The target is a universal stress protein from Roseibium.

Target sequence: MITKILVALDIADEASSEHLLKTASDLSKLHSAELHALMVVPTYRMPLVGSYFEPKDEEAMLRRAKEAFLSFLQDKAPEEQQVKGHIAHGTIYDEINRVAESLGCQLIVLGAHRPELSDYLLGPNAARVVRHARQSVYVVRDDTE

Starting binder sequence: SGVEVLVYALPVGGVVLIVIYVRKDEDGDADAEDIERVFREYAEALKRFRRRYPEVKIGLSPPKPDGERAIFILAPEKYLRELRREIERVKRRR

Modelled complex:
């Protein structure tokens, strides 16, 4: 029984994320399920050592990403849809699976679309999420192809 | 090839975070030594880039048990195009 849905969003591609959010909202209504939206900021969970990257720079980046994500949800979530927003950081496909498990979601919604700038992660990572997820995974494709 | 390289860029608020994951292709036969070799190619190229552009910050992950490595780049957004070109240059040499 589907009672919680996790949609993984990449705000660097707002059009694709808006489409994903709409699809996840439709599924949420169909199943009368809570809708959770997740953005993963890619970081390492362990401190980086012996490099030029300082912890305060990571903290500032996370704060900026959180602000942008929450603004996106406020602006683009379908009307009358309650969406619970989550920020995580780490390896993107690991964090998607971890958060879905932690929240008790039964369905993960993610895209296969590969925009020019961000064609790396949600699209290419869908296979890793599907391969390793304990949940059902709904992969949204771009119809224009 | 048995080594997969994935690049992610997140431009927010005038800065960009770029992450380069170097890992075993799930269907491939690469080992940790293969991953480390590819990782070093990217790491050395980006260290040279940082010497040219000191505002660019670079972090190197330790290896995960499966040998996966990552390079984290935090930079002013104005460097995004040139950073992308550098990453593509390394990719093509392989």
């Amino acid at each position: 029984m589907i009672t919680k849905i996790l949609v993984a969003l990449d705000i660097a591609d707002e059009a694709s994320s808006e489409h994903l959010l709409k699809t996840a909202s439709d599924l949420s209504k169909l199943h009368s399920a809570e809708l959770h939206a997740l953005m993963v900021v890619p970081t390492y969970r362990m401190p980086l050592v012996g490099s030029y990257f300082e912890p305060k720079d990571e903290e500032a980046m996370l704060r900026r990403a959180k602000e942008a994500f929450l603004s996106f949800l406020q602006d683009k979530a379908p009307e009358e849809q309650q969406v619970k927003g989550h920020i995580a950081h780490g390896t993107i496909y690991d964090e998607i699976n971890r958060v879905a498990e932690s929240l008790g979601c039964q369905l993960i919604v993610l895209g296969a679309h590969r925009p020019e700038l961000s064609d790396y992660l949600l699209g290419p990572n869908a296979a890793r999420v599907v391969r390793h997820a304990r949940q059902s995974v709904y992969v949204v494709r771009d119809d224009t192809e | 090839s048995g080594v997969e390289v994935l690049v992610y860029a997140l431009p927010v608020g005038g800065v960009v975070l770029i992450v380069i994951y170097v890992r075993k292709d799930e269907d491939g036969d690469a080992d940790a030594e293969d991953i480390e070799r590819v990782f070093r190619e990217y790491a050395e190229a980006l260290k040279r880039f940082r010497r040219r552009y000191p505002e660019v910050k670079i972090g190197l992950s330790p290896p995960k048990p499966d040998g996966e490595r990552a390079i984290f780049i935090l930079a002013p957004e104005k460097y995004l195009r040139e950073l992308r070109r550098e990453i593509e240059r390394v990719k093509r040499r392989r």

All structures and binding effects here are computed, not measured.

Aspartate in place of the binder's Tyr8 is evaluated for binding, and the prediction is neutral. On the first strand, tyrosine hydrogen-bonds to target Asp10 and lies against Pro42, Ile92 and Leu121. Aspartate keeps Ile92 and bonds to target Asn125, which may offset the lost ring. The starting binder remains the parent, the best design so far, on which changes are made.

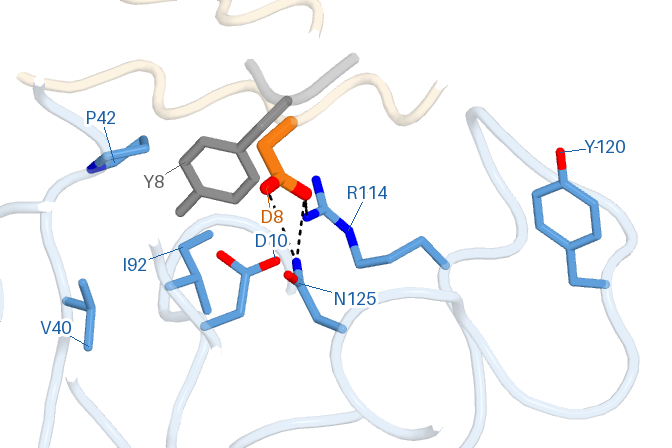
Aspartate (orange) in place of Tyr8 (gray), with target residues in blue, including Asp10, Ile92 and Asn125. These views use one predicted model apiece and draw its polar contacts as dashes; some don't hold up in repeat predictions, and the text doesn't count them.

Calculations indicate that histidine in place of Tyr8, with valine in place of Lys24, is neutral toward complex formation. Histidine retains only target Ile92. Valine preserves the hydrogen bond to target Arg128, which uses the binder's backbone. Neither change is kept.

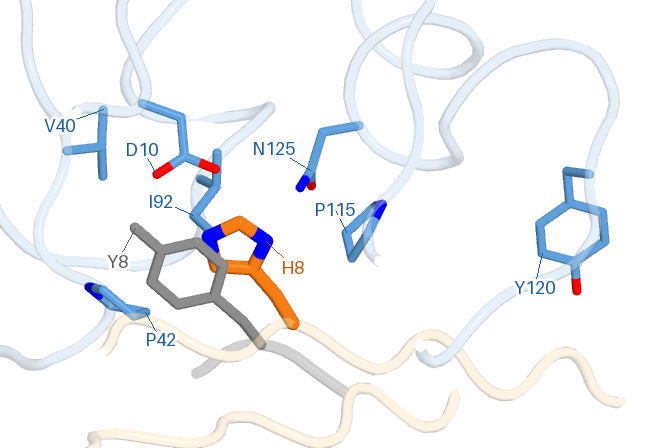
Histidine in place of Tyr8, with target Asp10, Pro42 and Ile92.

Versus the parent, the design with tyrosine in place of Leu80 is predicted to bind about equally well. Neither side chain makes steady target contact from this spot on the second helix, and leucine stays.

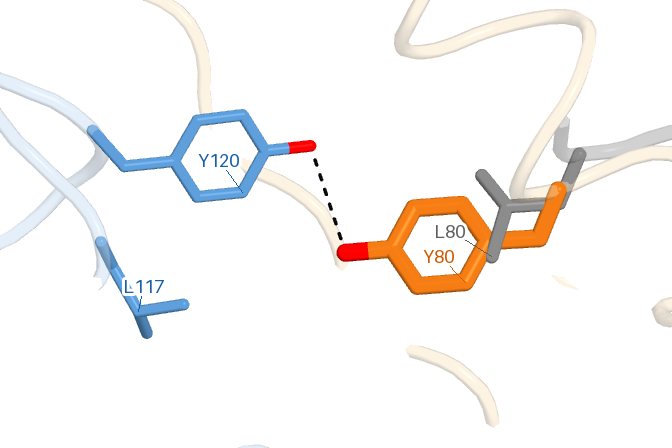
Tyrosine in place of Leu80, with target Leu117 and Tyr120.

Introducing valine in place of Pro11 is expected to leave binding intact. Both residues only graze target Ala12 from the first strand, and the parent stands.

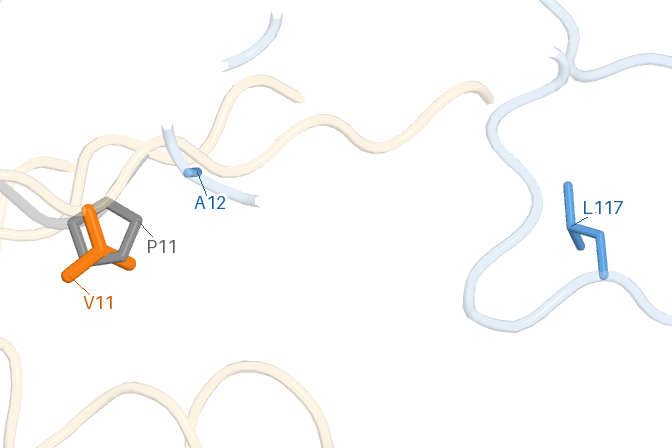
Valine in place of Pro11, with target Ala12 and Leu117.

The predicted effect on affinity of tyrosine in place of Leu6, with aspartates in place of Tyr8 and Gly13, is beneficial. On the first strand, Leu6 meets only target Pro124, while tyrosine adds Tyr93, Gly123, Arg128 and a hydrogen bond to Asn125. Binder Asp8 bonds to the backbone of target Ile92, and Asp13 loses glycine's backbone bond to target Arg64. Tyrosine's reach is a plausible source of the gain, though it is not isolated here. This design becomes the parent.

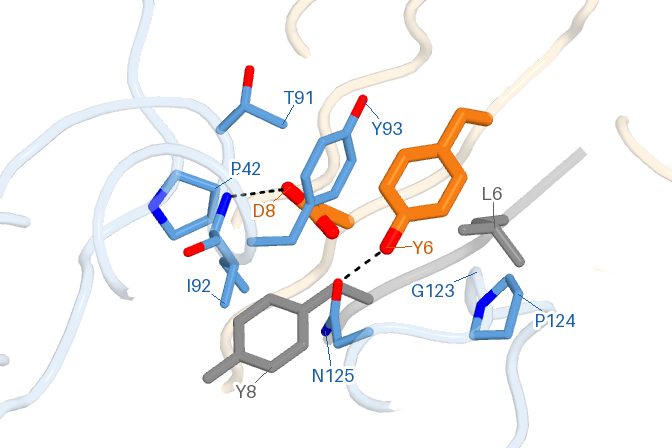
Tyrosine in place of Leu6 and aspartate in place of Tyr8, with target Ile92, Tyr93, Pro124 and Asn125.

Methionine in place of Arg23, with phenylalanine in place of Leu74, receives an unfavorable binding prediction. Methionine removes a like-charge pairing with target Arg128 but sacrifices a hydrogen bond to Tyr93. Phenylalanine meets the same target residues as leucine: Phe53, Asp57 and Met61. The binder shifts, loosening its Tyr6 and Asp8, and either change could be responsible. Both are dropped.

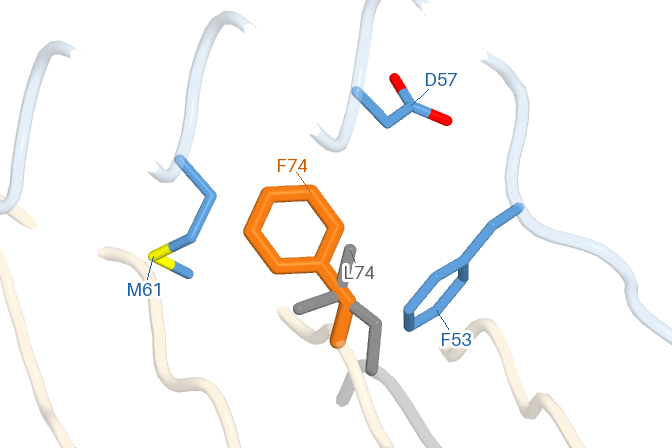
Phenylalanine in place of Leu74, with target Phe53, Asp57 and Met61.

Calculations indicate that proline in place of Lys24 favors complex formation. In this parent and its variant, position 24 has no steady target contact. Elsewhere, binder Ile58 gains a backbone hydrogen bond to target Ser51, and binder Glu68 bonds to target Tyr44. Proline may act indirectly by stiffening the end of the second strand, and it is carried forward.

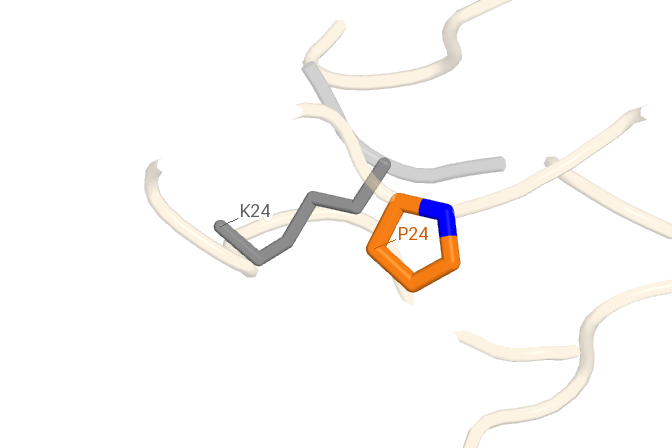
Proline in place of Lys24, with no target residue near enough to draw.

Versus the parent, the design with isoleucine in place of Glu26 and tyrosine in place of Arg50 is predicted to be the weaker binder. From its loop, Glu26 forms a salt bridge with target Arg131 and a hydrogen bond with His132. Isoleucine rests against target Ala127, Arg128 and Arg131 but can form neither bond, a likely cost. Position 50 meets target Tyr52 either way. The parent stands.

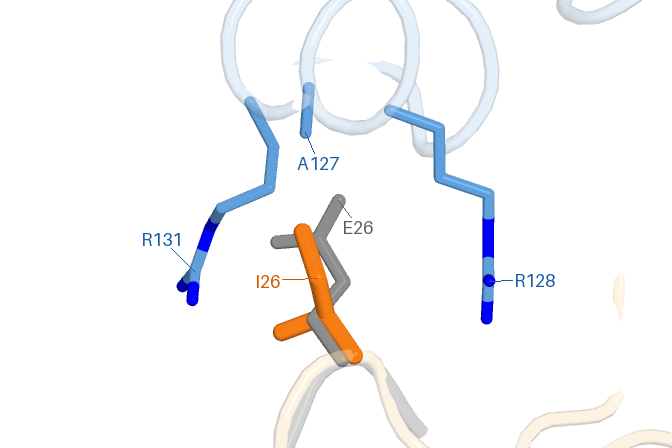
Isoleucine in place of Glu26, with the old binder laid onto the new pose beside target Ala127, Arg128 and Arg131.

Introducing tryptophan in place of Glu88 is expected to lower binding. Neither residue steadily touches the target from the second helix, so local contacts do not explain this, although binder Tyr6 loses its hold on target Pro124 and the Asn125 backbone. Glutamate stays.

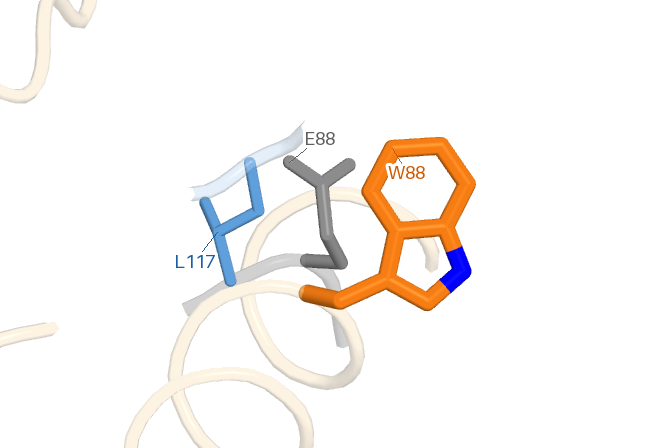
Tryptophan in place of Glu88, with target Leu117.

The predicted effect on affinity of phenylalanine in place of Tyr6, glutamine in place of Glu26 and glutamate in place of Arg50 is strongly detrimental. Lacking the hydroxyl, phenylalanine makes no hydrogen bonds to target Asn125. Glutamine still bonds to target His132 but loses the Arg131 salt bridge, and Glu50 only brushes target Tyr52. These losses may add up, and all three changes are discarded.

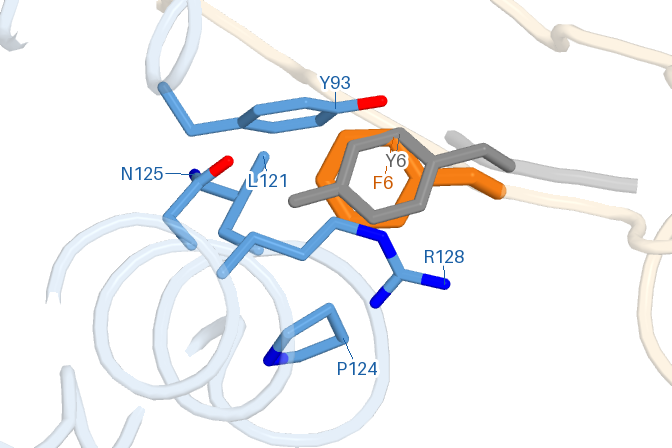
Phenylalanine in place of Tyr6, with target Tyr93, Pro124, Asn125 and Arg128.

Proline in place of Val15, arginine in place of Lys57 and aspartate in place of Glu68 are evaluated together, and the prediction is strongly unfavorable. Binder Arg57 preserves the salt bridge with target Asp57, but the shorter Asp68 loses the bond to target Tyr44. Position 15 has little target contact either way, though proline lacks a backbone NH and may disturb the second strand. None is kept.

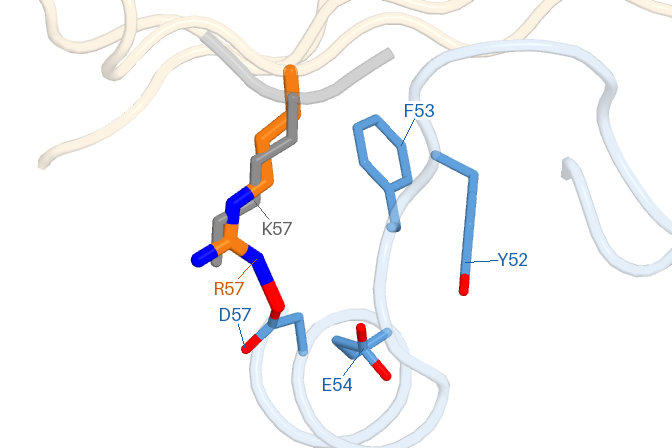
Arginine in place of Lys57, with target Phe53 and Asp57.

Calculations indicate that asparagine in place of Asp8, aspartate in place of Glu26 and valine in place of Leu74 strongly disfavor complex formation. The parent's residues hold target Ile92, Arg131 and Phe53 respectively. The variant cannot be placed reliably on the target, so its contacts offer no explanation. The parent stands.

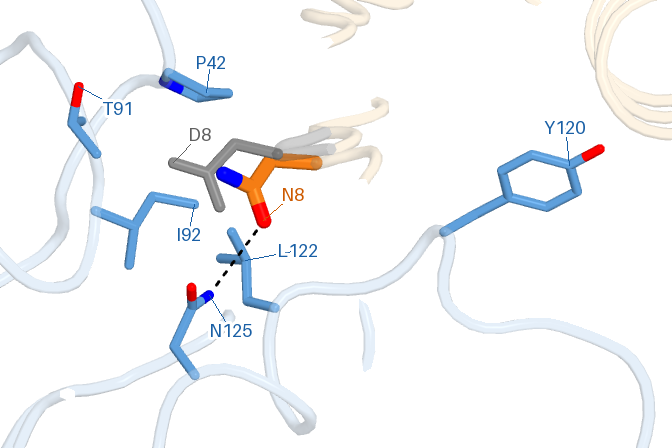
Asparagine in place of Asp8, with target Pro42, Ile92 and Asn125.

Versus the parent, the design with glutamine in place of Glu26 and glycine in place of Pro63 is predicted to bind more weakly. Glutamine trades the salt bridge with target Arg131 for a hydrogen bond and loses His132. Position 63 has no steady target contact, but glycine could loosen its loop. Lost charge or added flexibility may be the cause, and both changes are dropped.

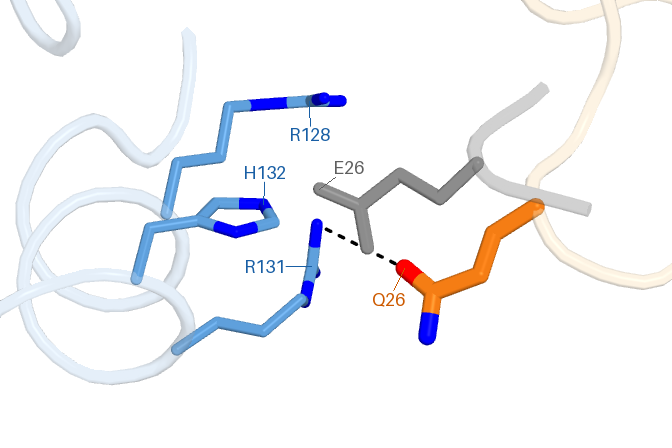
Glutamine in place of Glu26, with target Arg128, Arg131 and His132.

Introducing isoleucine in place of Tyr6, asparagine in place of Asp8 and glutamine in place of Lys64 is expected to lower binding. Isoleucine keeps only target Pro124. Asparagine bonds to target Asn125 instead of the Ile92 backbone, and glutamine loses target Met46. The shrunken footprint at position 6 is a likely contributor. The parent stands.

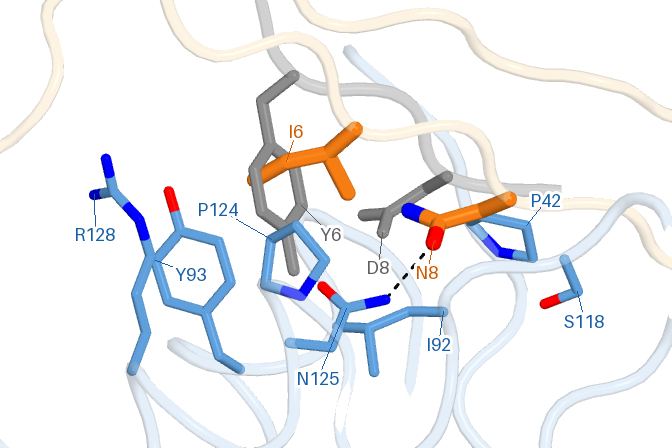
Isoleucine in place of Tyr6 and asparagine in place of Asp8, with target Ile92, Pro124 and Asn125.

The predicted effect on affinity of isoleucines in place of Pro11 and Phe72 is strongly beneficial. Ile11 only skims target Ala12. On the fourth strand, Ile72 keeps target Tyr44, Leu48 and Phe53 while giving up Thr43 and Glu58. Binder Val19 now reaches target Thr43, Val15 settles against target Met61, and Asp8 bonds to target Asn125. A smaller side chain at 72 may let the sheet sit closer, and removing proline may regularize the first strand, but neither change is tested alone. This design becomes the parent.

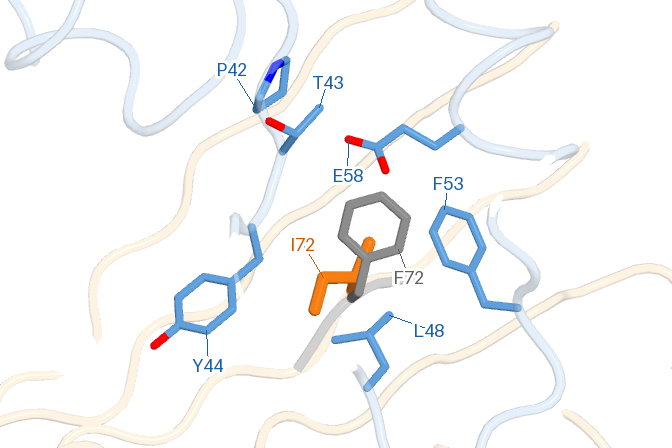
Isoleucine in place of Phe72, with target Tyr44, Leu48 and Phe53.

Arginine in place of Glu88 is evaluated for binding, and the prediction is neutral. In this parent Glu88 lies against target Tyr120, and arginine does likewise, suggesting that the sign of the charge matters little. Glutamate stays.

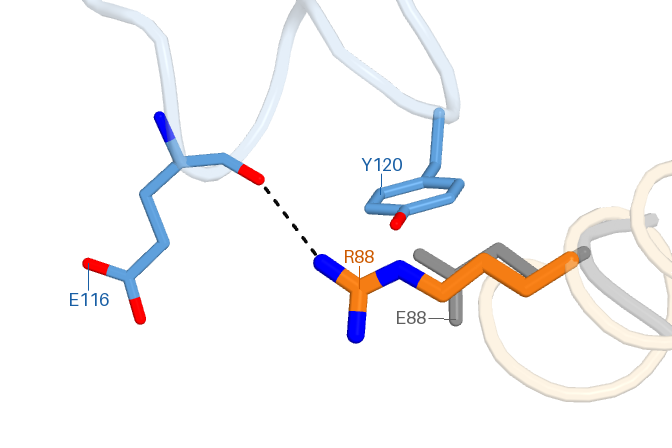
Arginine in place of Glu88, with target Glu116 and Tyr120.

Calculations indicate that leucine in place of Tyr6 disfavors complex formation. Leucine still meets target Tyr93 and Arg128 but loses Gly123, Pro124 and the hydrogen bonds to Asn125. This isolated change supports tyrosine's value, probably for both ring and hydroxyl, and tyrosine stays.

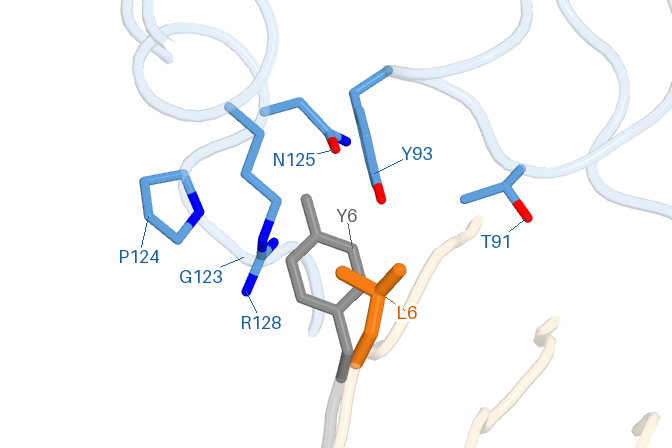
Leucine in place of Tyr6, with target Tyr93, Pro124, Asn125 and Arg128.

The best design overall carries Tyr6, Asp8, Ile11, Asp13, Pro24 and Ile72. It is predicted to bind far better than the starting binder, with a confidently modelled interface.

Final binder sequence: SGVEVYVDALIVDGVVLIVIYVRPDEDGDADAEDIERVFREYAEALKRFRRRYPEVKIGLSPPKPDGERAIIILAPEKYLRELRREIERVKRRR

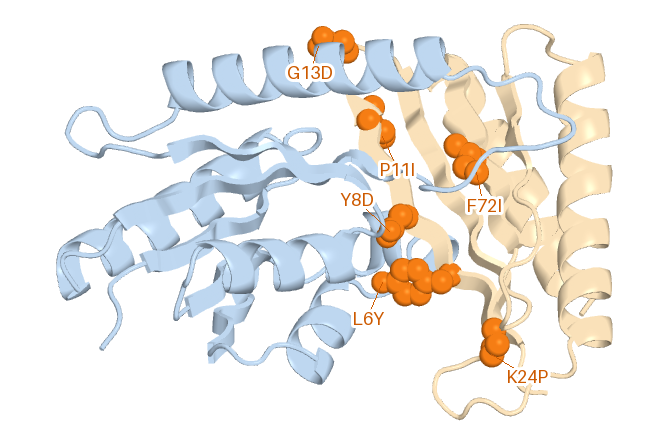
The final complex, with the target pale blue, the binder pale orange and the changed side chains as orange spheres.

The predictions favor a binder that presents a largely hydrophobic sheet with polar anchors. Binder Leu10, Leu17 and Val19 cover target Pro42 and its neighbors, while Ile72 and Leu74 meet the patch of target Tyr44, Leu48, Phe53 and Met61. Binder Ile58 and Leu60 pair through their backbones with the target loop from Val49 to Phe53.

The best-supported side chain is tyrosine at binder position 6, lying against target Tyr93 and Pro124 and bonding to Asn125. Position 8 tolerates several residues, with aspartate supplying hydrogen bonds. Glutamate appears preferred at 26, facing target Arg128, Arg131 and His132, though every replacement comes with other changes. The favored design also keeps binder Arg23 bonded to target Tyr93, Lys57 to target Asp57 and Glu68 to target Tyr44. Proline at 24 and the isoleucine pair at 11 and 72 improve predicted binding without adding contacts of their own.

The predictions argue against aliphatic residues at 6 and tryptophan at 88. With less certainty, they discourage losing the hydroxyl at 6, removing the charge at 26, shortening Glu68 or putting proline at 15.